# Mutation by mutation: fitting a minibinder to a BACON domain

The target is a BACON domain-containing protein from Bacteroidota, and the binder is a 92-residue minibinder. Every structure here, and every verdict on binding, was computed; nothing was measured at the bench.

Target sequence: MKPARLIPLLIIILLASCNNDPNYVLYTNVVIPIDERIVPETGQVGTPVTIHAEASEDNGCWSNINFRFDQKDDREYELWAAADFESTGVCPAVIVSADTTVSFTPTRTGDHVITVWMSSMYYERDTIIVTEAPDAR

Starting binder sequence: NDEFMEAENKIFEYLQKNPEAYEELLEIANSDGSQEAIGKKIKKYFKEHGLNLDVSSIYTLLYRVLKLYKRVQKKEKKEKKKKKKKKKKKKK

Folding the sequences together gives this model.
């Protein structure tokens, strides 16, 4: 009956070996480029400012495109897109894309800066000049 | 995710220092063969130029980086053109 104790050890080794296809990769929440965006040049305190953004990738191994819009400081915001990449070594030649609308309502005047990430290292910036609402004189 | 982003950054920095590599890498990416075979050619290219890339999906990664590189180069060309126009106006 001693052989039965060796079988559990072999099963454990096999389960560790099930990590498995050397070409398999999964990368979650990878920053992807925002290819197109519409950012207003001006805004008003108390009035929502709306930003439109579109992101795409050139193959079908990408999925779950999602957008983040975060305030990082008093008048500074970040906008970025992320997606998951899952591959066994061959990716279908199809475009995966999504778009979004994000918004904020300024509470202060001045230059509001949107940093838009294109990768983990590269960004572009837009400036929204926010003034007091005319009706609030 | 670190390994994917690290490889992306390394390729982009390589292209900034070696702009002639853009056409060479694009030619490899568009060559005949499977994505796996082309990926091996890309890894070989970078290894021969001193860059070890430990990423299995390098074929897809390269196309992403080439696209971003062209976007950045286009913006830099516009900024240089703008500066040249300012210098011409000042010399007048």
């Amino acid at each position: 009956m001693k052989p039965a104790r060796l079988i559990p050890l072999l099963i454990i080794i096999l389960l560790a070996s099930c990590n498995n296809d050397p070409n398999y990769v999964l990368y979650t929440n990878v920053v992807i480029p925002i290819d197109e965006r519409i950012v207003p040049e001006t805004g008003q305190v108390g009035t929502p400012v709306t930003i439109h953004a579109e992101a795409s990738e050139d193959n079908g191994c990408w999925s779950n495109i999602n957008f983040r819009f975060d305030q990082k400081d008093d008048r500074e915001y970040e906008l970025w897109a992320a997606a998951d990449f899952e591959s066994t070594g061959v990716c279908p030649a199809v475009i995966v894309s999504a778009d979004t609308t994000v918004s904020f309502t300024p509470t202060r005047t001045g230059d509001h800066v949107i940093t838009v990430w294109m990768s983990s290292m590269y960004y572009e910036r837009d400036t929204i000049i926010v003034t007091e609402a005319p009706d609030a004189r | 995710n670190d390994e994917f982003m690290e490889a992306e950054n390394k390729i982009f920095e390589y292209l900034q220092k070696n702009p002639e590599a853009y056409e060479e890498l694009l030619e490899i990416a568009n060559s005949d063969g499977s994505q796996e075979a082309i990926g091996k050619k890309i890894k070989k290219y970078f290894k021969e130029h001193g860059l070890n890339l430990d990423v299995s999906s390098i074929y897809t990664l390269l196309y992403r980086v080439l696209k971003l590189y062209k976007r950045v180069q286009k913006k830099e060309k516009k900024e240089k053109k703008k500066k040249k126009k300012k210098k011409k106006k000042k010399k007048k």

## The site and the starting interface

The target's site mixes greasy and charged ground. Y27, V30, V31 and W62 offer hydrophobic surface, as do M121 and Y122 further along and V25 and F85 at another edge. Among them sit the charged residues D35, R37, E57 and E124.

In the starting model, the binder met this surface with its N-terminal end, helix 1 and helix 4. F4 lay against the target's Y27, V30 and W62, while N9 hydrogen-bonded to S120. On helix 4, R64 paired with E57, K67 with D35, and both R71 and K75 with E124. V72 and L68 rested on Y122. This design was the first baseline.

## Round 1: Q16->S

Q16, on helix 1, had no steady contact with the target. One would expect the Q16->S variant to bind the target just as tightly as the baseline, according to the prediction. S16 made no steady contact either, although the binder's R71 now also packed against E124. Swapping one polar side chain for another away from the interface probably changed little. The baseline stayed as it was.

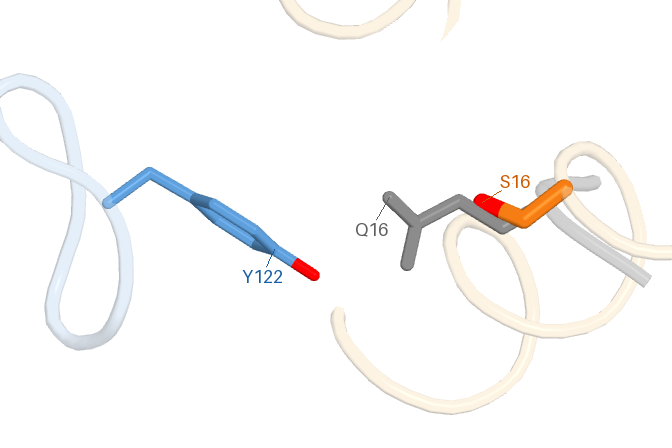
Close-up of Q16->S near the target's Y122, with the old side chain in gray, the new one in orange and the target's residue in blue. Each close-up shows one of several predicted models, with close polar atoms joined by dashes; the description keeps to bonds found in a majority of the models.

## Round 2: E3->A, S56->F, T60->H and L68->I

Here E3 grazed Y27, S56 brushed P22 and V25, T60 packed on F85, and L68 packed on Y122. In simulations of the complex, the four-mutation variant was predicted to bind less favorably than the baseline. F56 gained packing on V25, H60 kept F85, and I68 touched P33 as well as Y122. However, A3 lost its slight contact, and the unchanged N1 came away from Y27. The extra hydrophobic contacts evidently did not compensate, but the round cannot say which mutation did the harm. The baseline was kept.

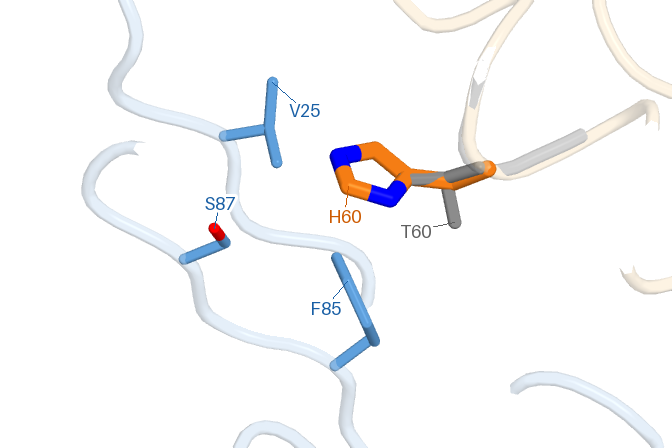
Close-up of T60->H with the target's V25, F85 and S87, the old binder laid onto the new pose.

## Round 3: E8->L

E8, on helix 1, made only marginal contact with the target's S119. The predicted call on E8->L was a large reduction in binding. The model gave no trustworthy placement for the variant, so L8's contacts could not be read. Leucine gives up glutamate's charge and polarity, but E8's slight contact does not explain so large a loss. The baseline was unchanged.

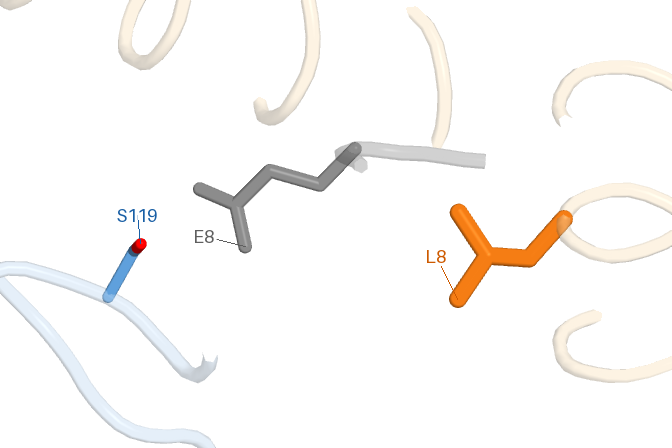
Close-up of E8->L beside the target's S119, the variant laid onto the earlier design's pose.

## Round 4: N9->F and R71->K

N9 hydrogen-bonded to S120 and packed on M121. R71 formed a salt bridge with E124, despite sitting close to the like-charged R37. The way I see it, the pair was a loss for binding, at least as predicted. No reliable pose emerged from which to read new contacts. Phenylalanine cannot replace asparagine's side-chain hydrogen bond, which may have contributed, whereas lysine at least keeps arginine's positive charge. The two effects remain tangled, and neither mutation was carried forward.

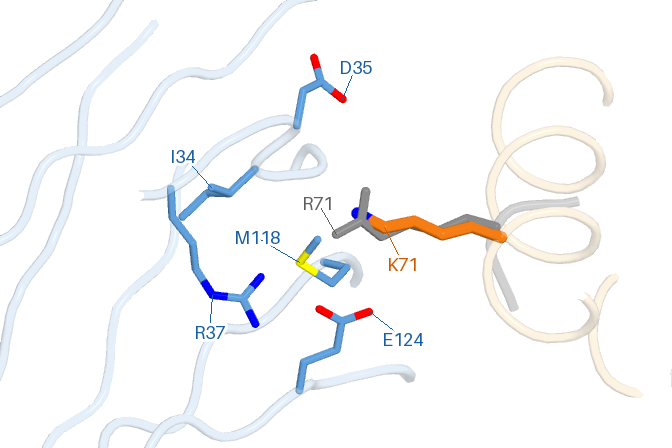
Close-up of R71->K with the target's I34, D35, R37, M118 and E124.

## Round 5: N1->Y and E13->Y

N1 packed on Y27 and its side chain hydrogen-bonded to the backbone of T28, while E13 only skimmed M121. When both tyrosines were introduced into the baseline, predicted binding declined. Y1 packed on Y27 and V30 but lost the bond to T28, and Y13 had no steady contact. A larger aromatic surface may not have repaid the lost polar contact, though the two mutations were not separated. The baseline held.

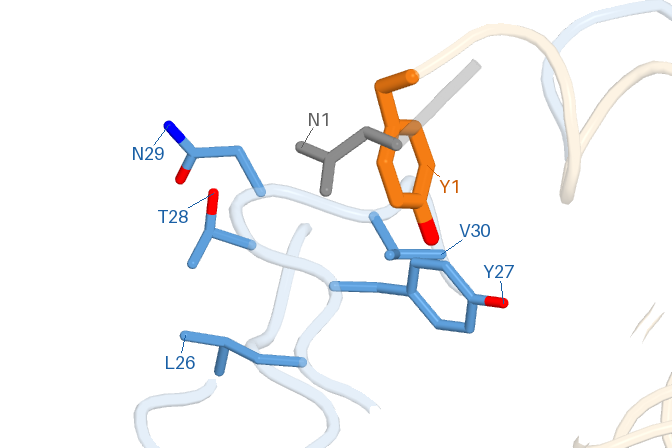
Close-up of N1->Y with the target's L26, Y27, T28, N29 and V30.

## Round 6: D2->N and S57->P

D2 had no steady contact, and S57 packed on F85. One would expect the double variant to bind the target more tightly than the baseline, on the model's evidence. N2's side chain now hydrogen-bonded to the backbone of T28, P57 stayed on F85, and S56's backbone bonded to Y27. M5 moved from S120 to V30 and V31. In exchange, N1 lost Y27 and K67 lost its salt bridge with D35. The new polar and hydrophobic contacts plausibly outweighed those losses, but credit belongs to the pair. Both mutations entered the new baseline.

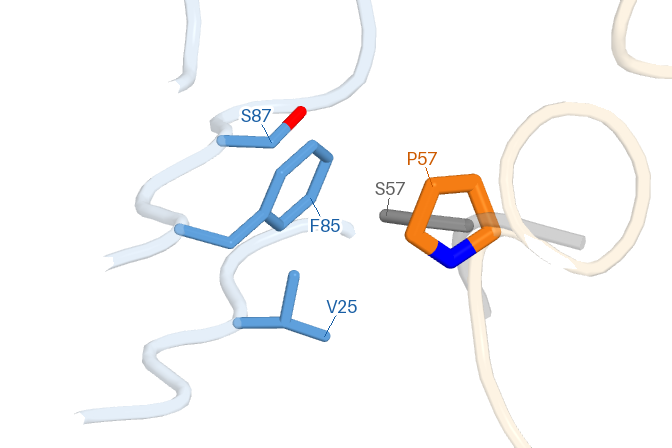
Close-up of S57->P with the target's V25, F85 and S87.

## Round 7: V72->A

V72, on helix 4, packed on the target's Y122. In simulations of the complex, the V72->A variant was predicted to bind more favorably than the baseline. A72 still packed on Y122, and the binder's F12 now reached the same tyrosine. The smaller side chain may have left room for that second, aromatic contact. With only one mutation made, the predicted gain can be assigned to it, and A72 became part of the baseline.

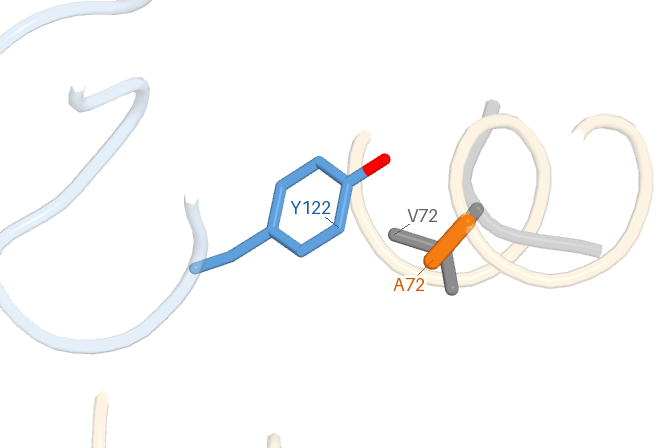
Close-up of V72->A against the target's Y122.

## Round 8: F4->V, K67->P, R71->I and K75->E

F4 packed on Y27, V30 and W62, and K67 barely reached D58. R71 hydrogen-bonded to the backbone of D35, packed on M118 and paired with E124. K75 also paired with E124, and both basic residues lay near R37. The predicted call on this set was a steep drop in binding. The variant's pose was too uncertain to show what replaced those contacts. Removing two positive charges that faced E124, one of them for a negative charge, is a likely contributor, but four mutations share the blame. The baseline remained.

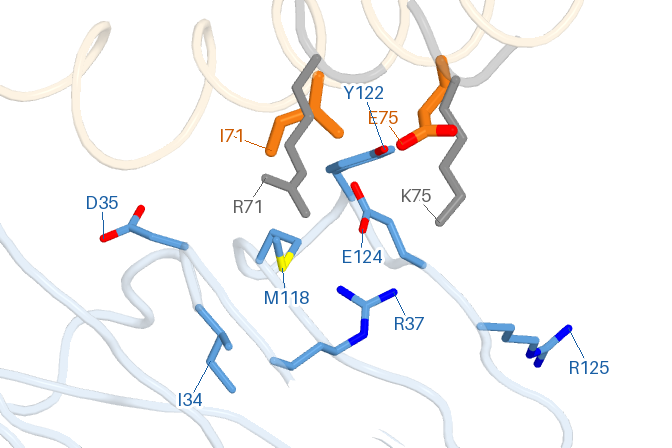
Close-up of R71->I and K75->E with the target's I34, D35, R37, M118, Y122, E124 and R125, the variant laid onto the earlier design's pose.

## Round 9: N2->Q

N2 hydrogen-bonded to the backbone of T28. The way I see it, N2->Q was a loss for binding, again as predicted. Q2 had no steady contact. N1 took over the bond to T28 and packed on Y27, but E3 lost Y27, and M5 lost both V30 and V31. Glutamine carries the same amide on a longer chain, so size rather than polarity may be what mattered. N2 stayed in the baseline.

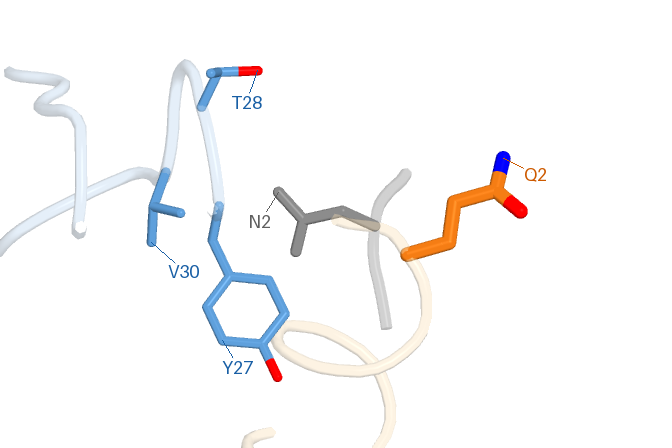
Close-up of N2->Q with the target's Y27, T28 and V30.

## Round 10: N1->M, D32->K, K75->V and K88->G

N1, D32 and K88 had no steady target contacts. K75 packed on and paired with E124, but sat near the like-charged R37. When the four mutations were introduced into the baseline, predicted binding improved. M1 touched S120 lightly, V75 only grazed Y122 and E124, and K32 and G88 remained free of the target. N2 added packing on Y27. Losing K75's salt bridge also removed its repulsion from R37, which may have softened the cost. No single mutation can claim the gain, and all four joined the baseline.

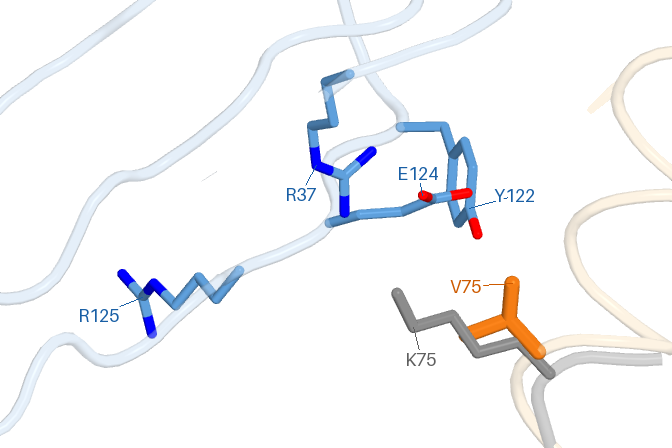
Close-up of K75->V with the target's R37, Y122, E124 and R125.

## Round 11: K87->T

K87 lay toward the far end of helix 4, with no steady contact. One would expect K87->T to bind the target just as tightly as the baseline, the prediction being essentially level. T87 was equally remote, so its loss of charge probably had little to act on. The baseline kept K87.

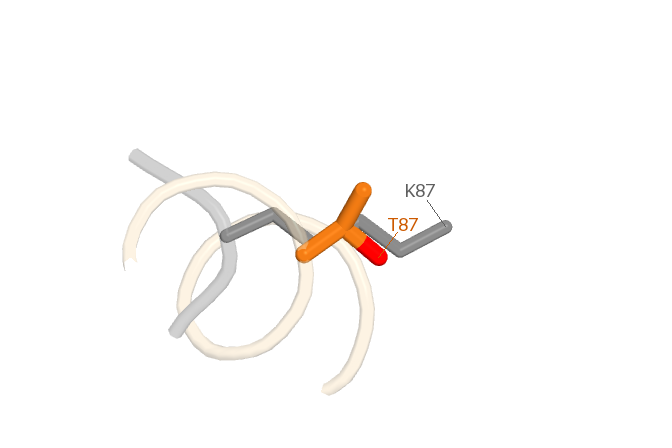
Close-up of K87->T, where no target residue is close enough to be drawn.

## Round 12: R71->H and K87->T

This round paired the previous mutation with one at R71, which hydrogen-bonded to the backbone of D35 and paired with E124, near R37. In simulations of the complex, the double variant was predicted to bind far less favorably than the baseline. Neither H71 nor T87 had a steady contact. Since K87->T alone had made little predicted difference, the large loss points to R71->H. Histidine is shorter than arginine and often uncharged, which fits the vanished contacts. R71 was retained.

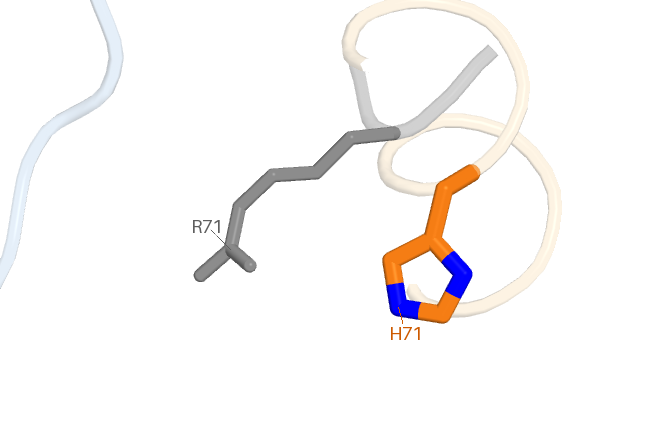
Close-up of R71->H, the old binder laid onto the new pose, where no target residue is close enough to be drawn.

## Round 13: F4->G and M5->Y

F4 packed on Y27, V30 and W62, and its neighbor M5 on V30 and V31. The predicted call on the pair was a marked loss of binding. G4 touched nothing steadily, and Y5 kept only V30. N2 lost its bond to T28, and E3 lost its contacts with Y27. Glycine has no side chain to fill F4's place, a probable part of the damage, though M5->Y may have added to it. The baseline stood.

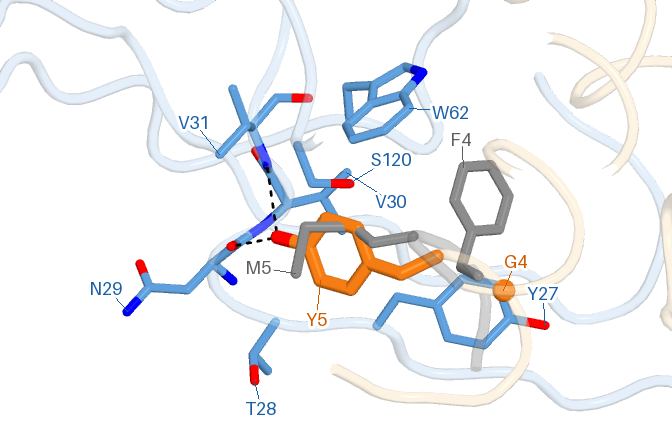
Close-up of F4->G and M5->Y with the target's Y27, T28, N29, V30, V31, W62 and S120.

## Round 14: K92->Q

K92, the binder's last residue, had no steady target contact. The way I see it, K92->Q was a non-event for binding, and the prediction showed no real change. Q92 was just as detached, so losing a positive charge there probably mattered little. The baseline was left alone.

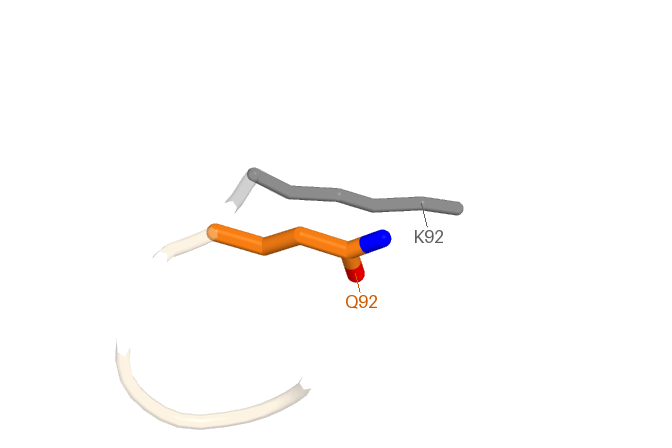
Close-up of K92->Q, where no target residue is close enough to be drawn.

## Round 15: N2->D, E3->D, N9->F and A72->N

N2 packed on Y27 and bonded to the backbone of T28; E3 hydrogen-bonded to and packed on Y27. N9 bonded to S120 and packed on M121, while A72 packed on Y122. When these four mutations were introduced into the baseline, predicted binding declined sharply. The modelled pose was too unsure for new contacts to be trusted. All four replaced residues had been touching the target, so several contacts were at risk together, and their shares cannot be separated. None was adopted.

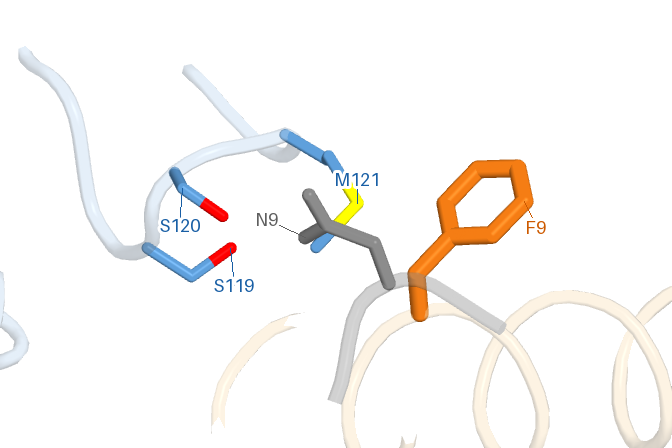
Close-up of N9->F with the target's S119, S120 and M121.

## Round 16: M5->Q, F12->I, S56->G and A72->S

M5 packed on V30 and V31, F12 on M121 and Y122, and A72 on Y122, while S56's backbone bonded to Y27. One would expect this variant to bind the target more weakly than the baseline, by the model's reckoning. Q5 kept V30 but not V31, and G56 only brushed Y27. I12 and S72 kept their partners, and P57 gained V25 and Y27. Polar Q5 suits a valine-lined patch less well than methionine, a possible factor among four. The baseline did not change.

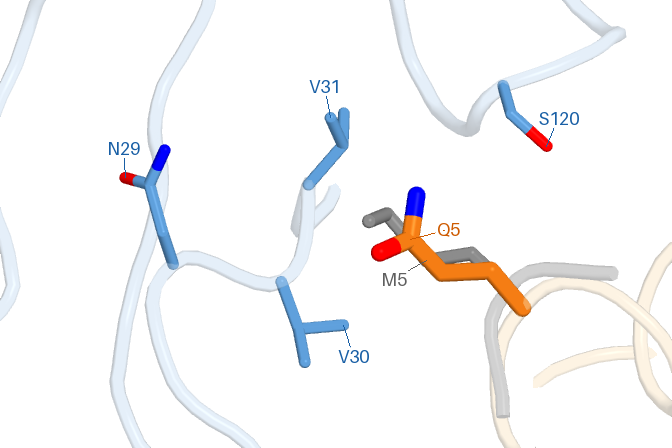
Close-up of M5->Q with the target's N29, V30, V31 and S120.

## The final design

The best design overall was the baseline set in round 10, which carried N1->M, D2->N, D32->K, S57->P, V72->A, K75->V and K88->G. It was predicted to bind far better than the starting design, and its modelled interface was confident.

Final binder sequence: MNEFMEAENKIFEYLQKNPEAYEELLEIANSKGSQEAIGKKIKKYFKEHGLNLDVSPIYTLLYRVLKLYKRAQKVEKKEKKKKKKKKGKKKK

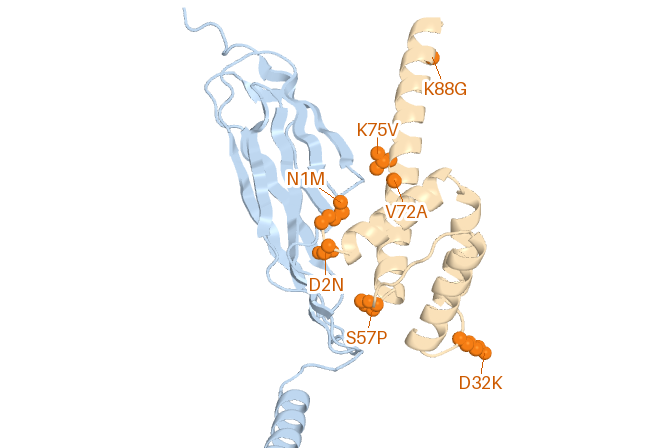
The whole final complex, with the target in pale blue, the binder in pale orange and the side chains that differ from the start as orange spheres.

## What this target wants from a binder

The predictions favor a hydrophobic anchor at F4, facing the target's Y27, V30 and W62. Both variants that replaced it fell far behind, though always alongside other mutations. M5 appears to suit V30 and V31, with the same caution.

Position 2 favors asparagine, whose side chain reaches the backbone of T28. Glutamine alone was predicted to be worse, and aspartate, present at the start, gave way to asparagine in an improved pair and returned only in a losing group.

On helix 4, R71 is the clearest charged position, set between D35 and E124. Histidine there was the likely cause of a large predicted loss, and lysine and isoleucine appeared only in losing combinations. Position 75 need not be basic, since valine was accepted within an improved group.

Against Y122, the predictions favor a small residue at position 72: alanine beat valine on its own, while serine and asparagine were tried only in losing groups. Proline at 57 came with a predicted gain and kept contact with F85, but was never tested alone.

The predictions advise against leucine at E8, even though the contacts do not show why, and give no support for phenylalanine at N9. Positions 16, 87 and 92, away from the target, look tolerant of the single changes tried.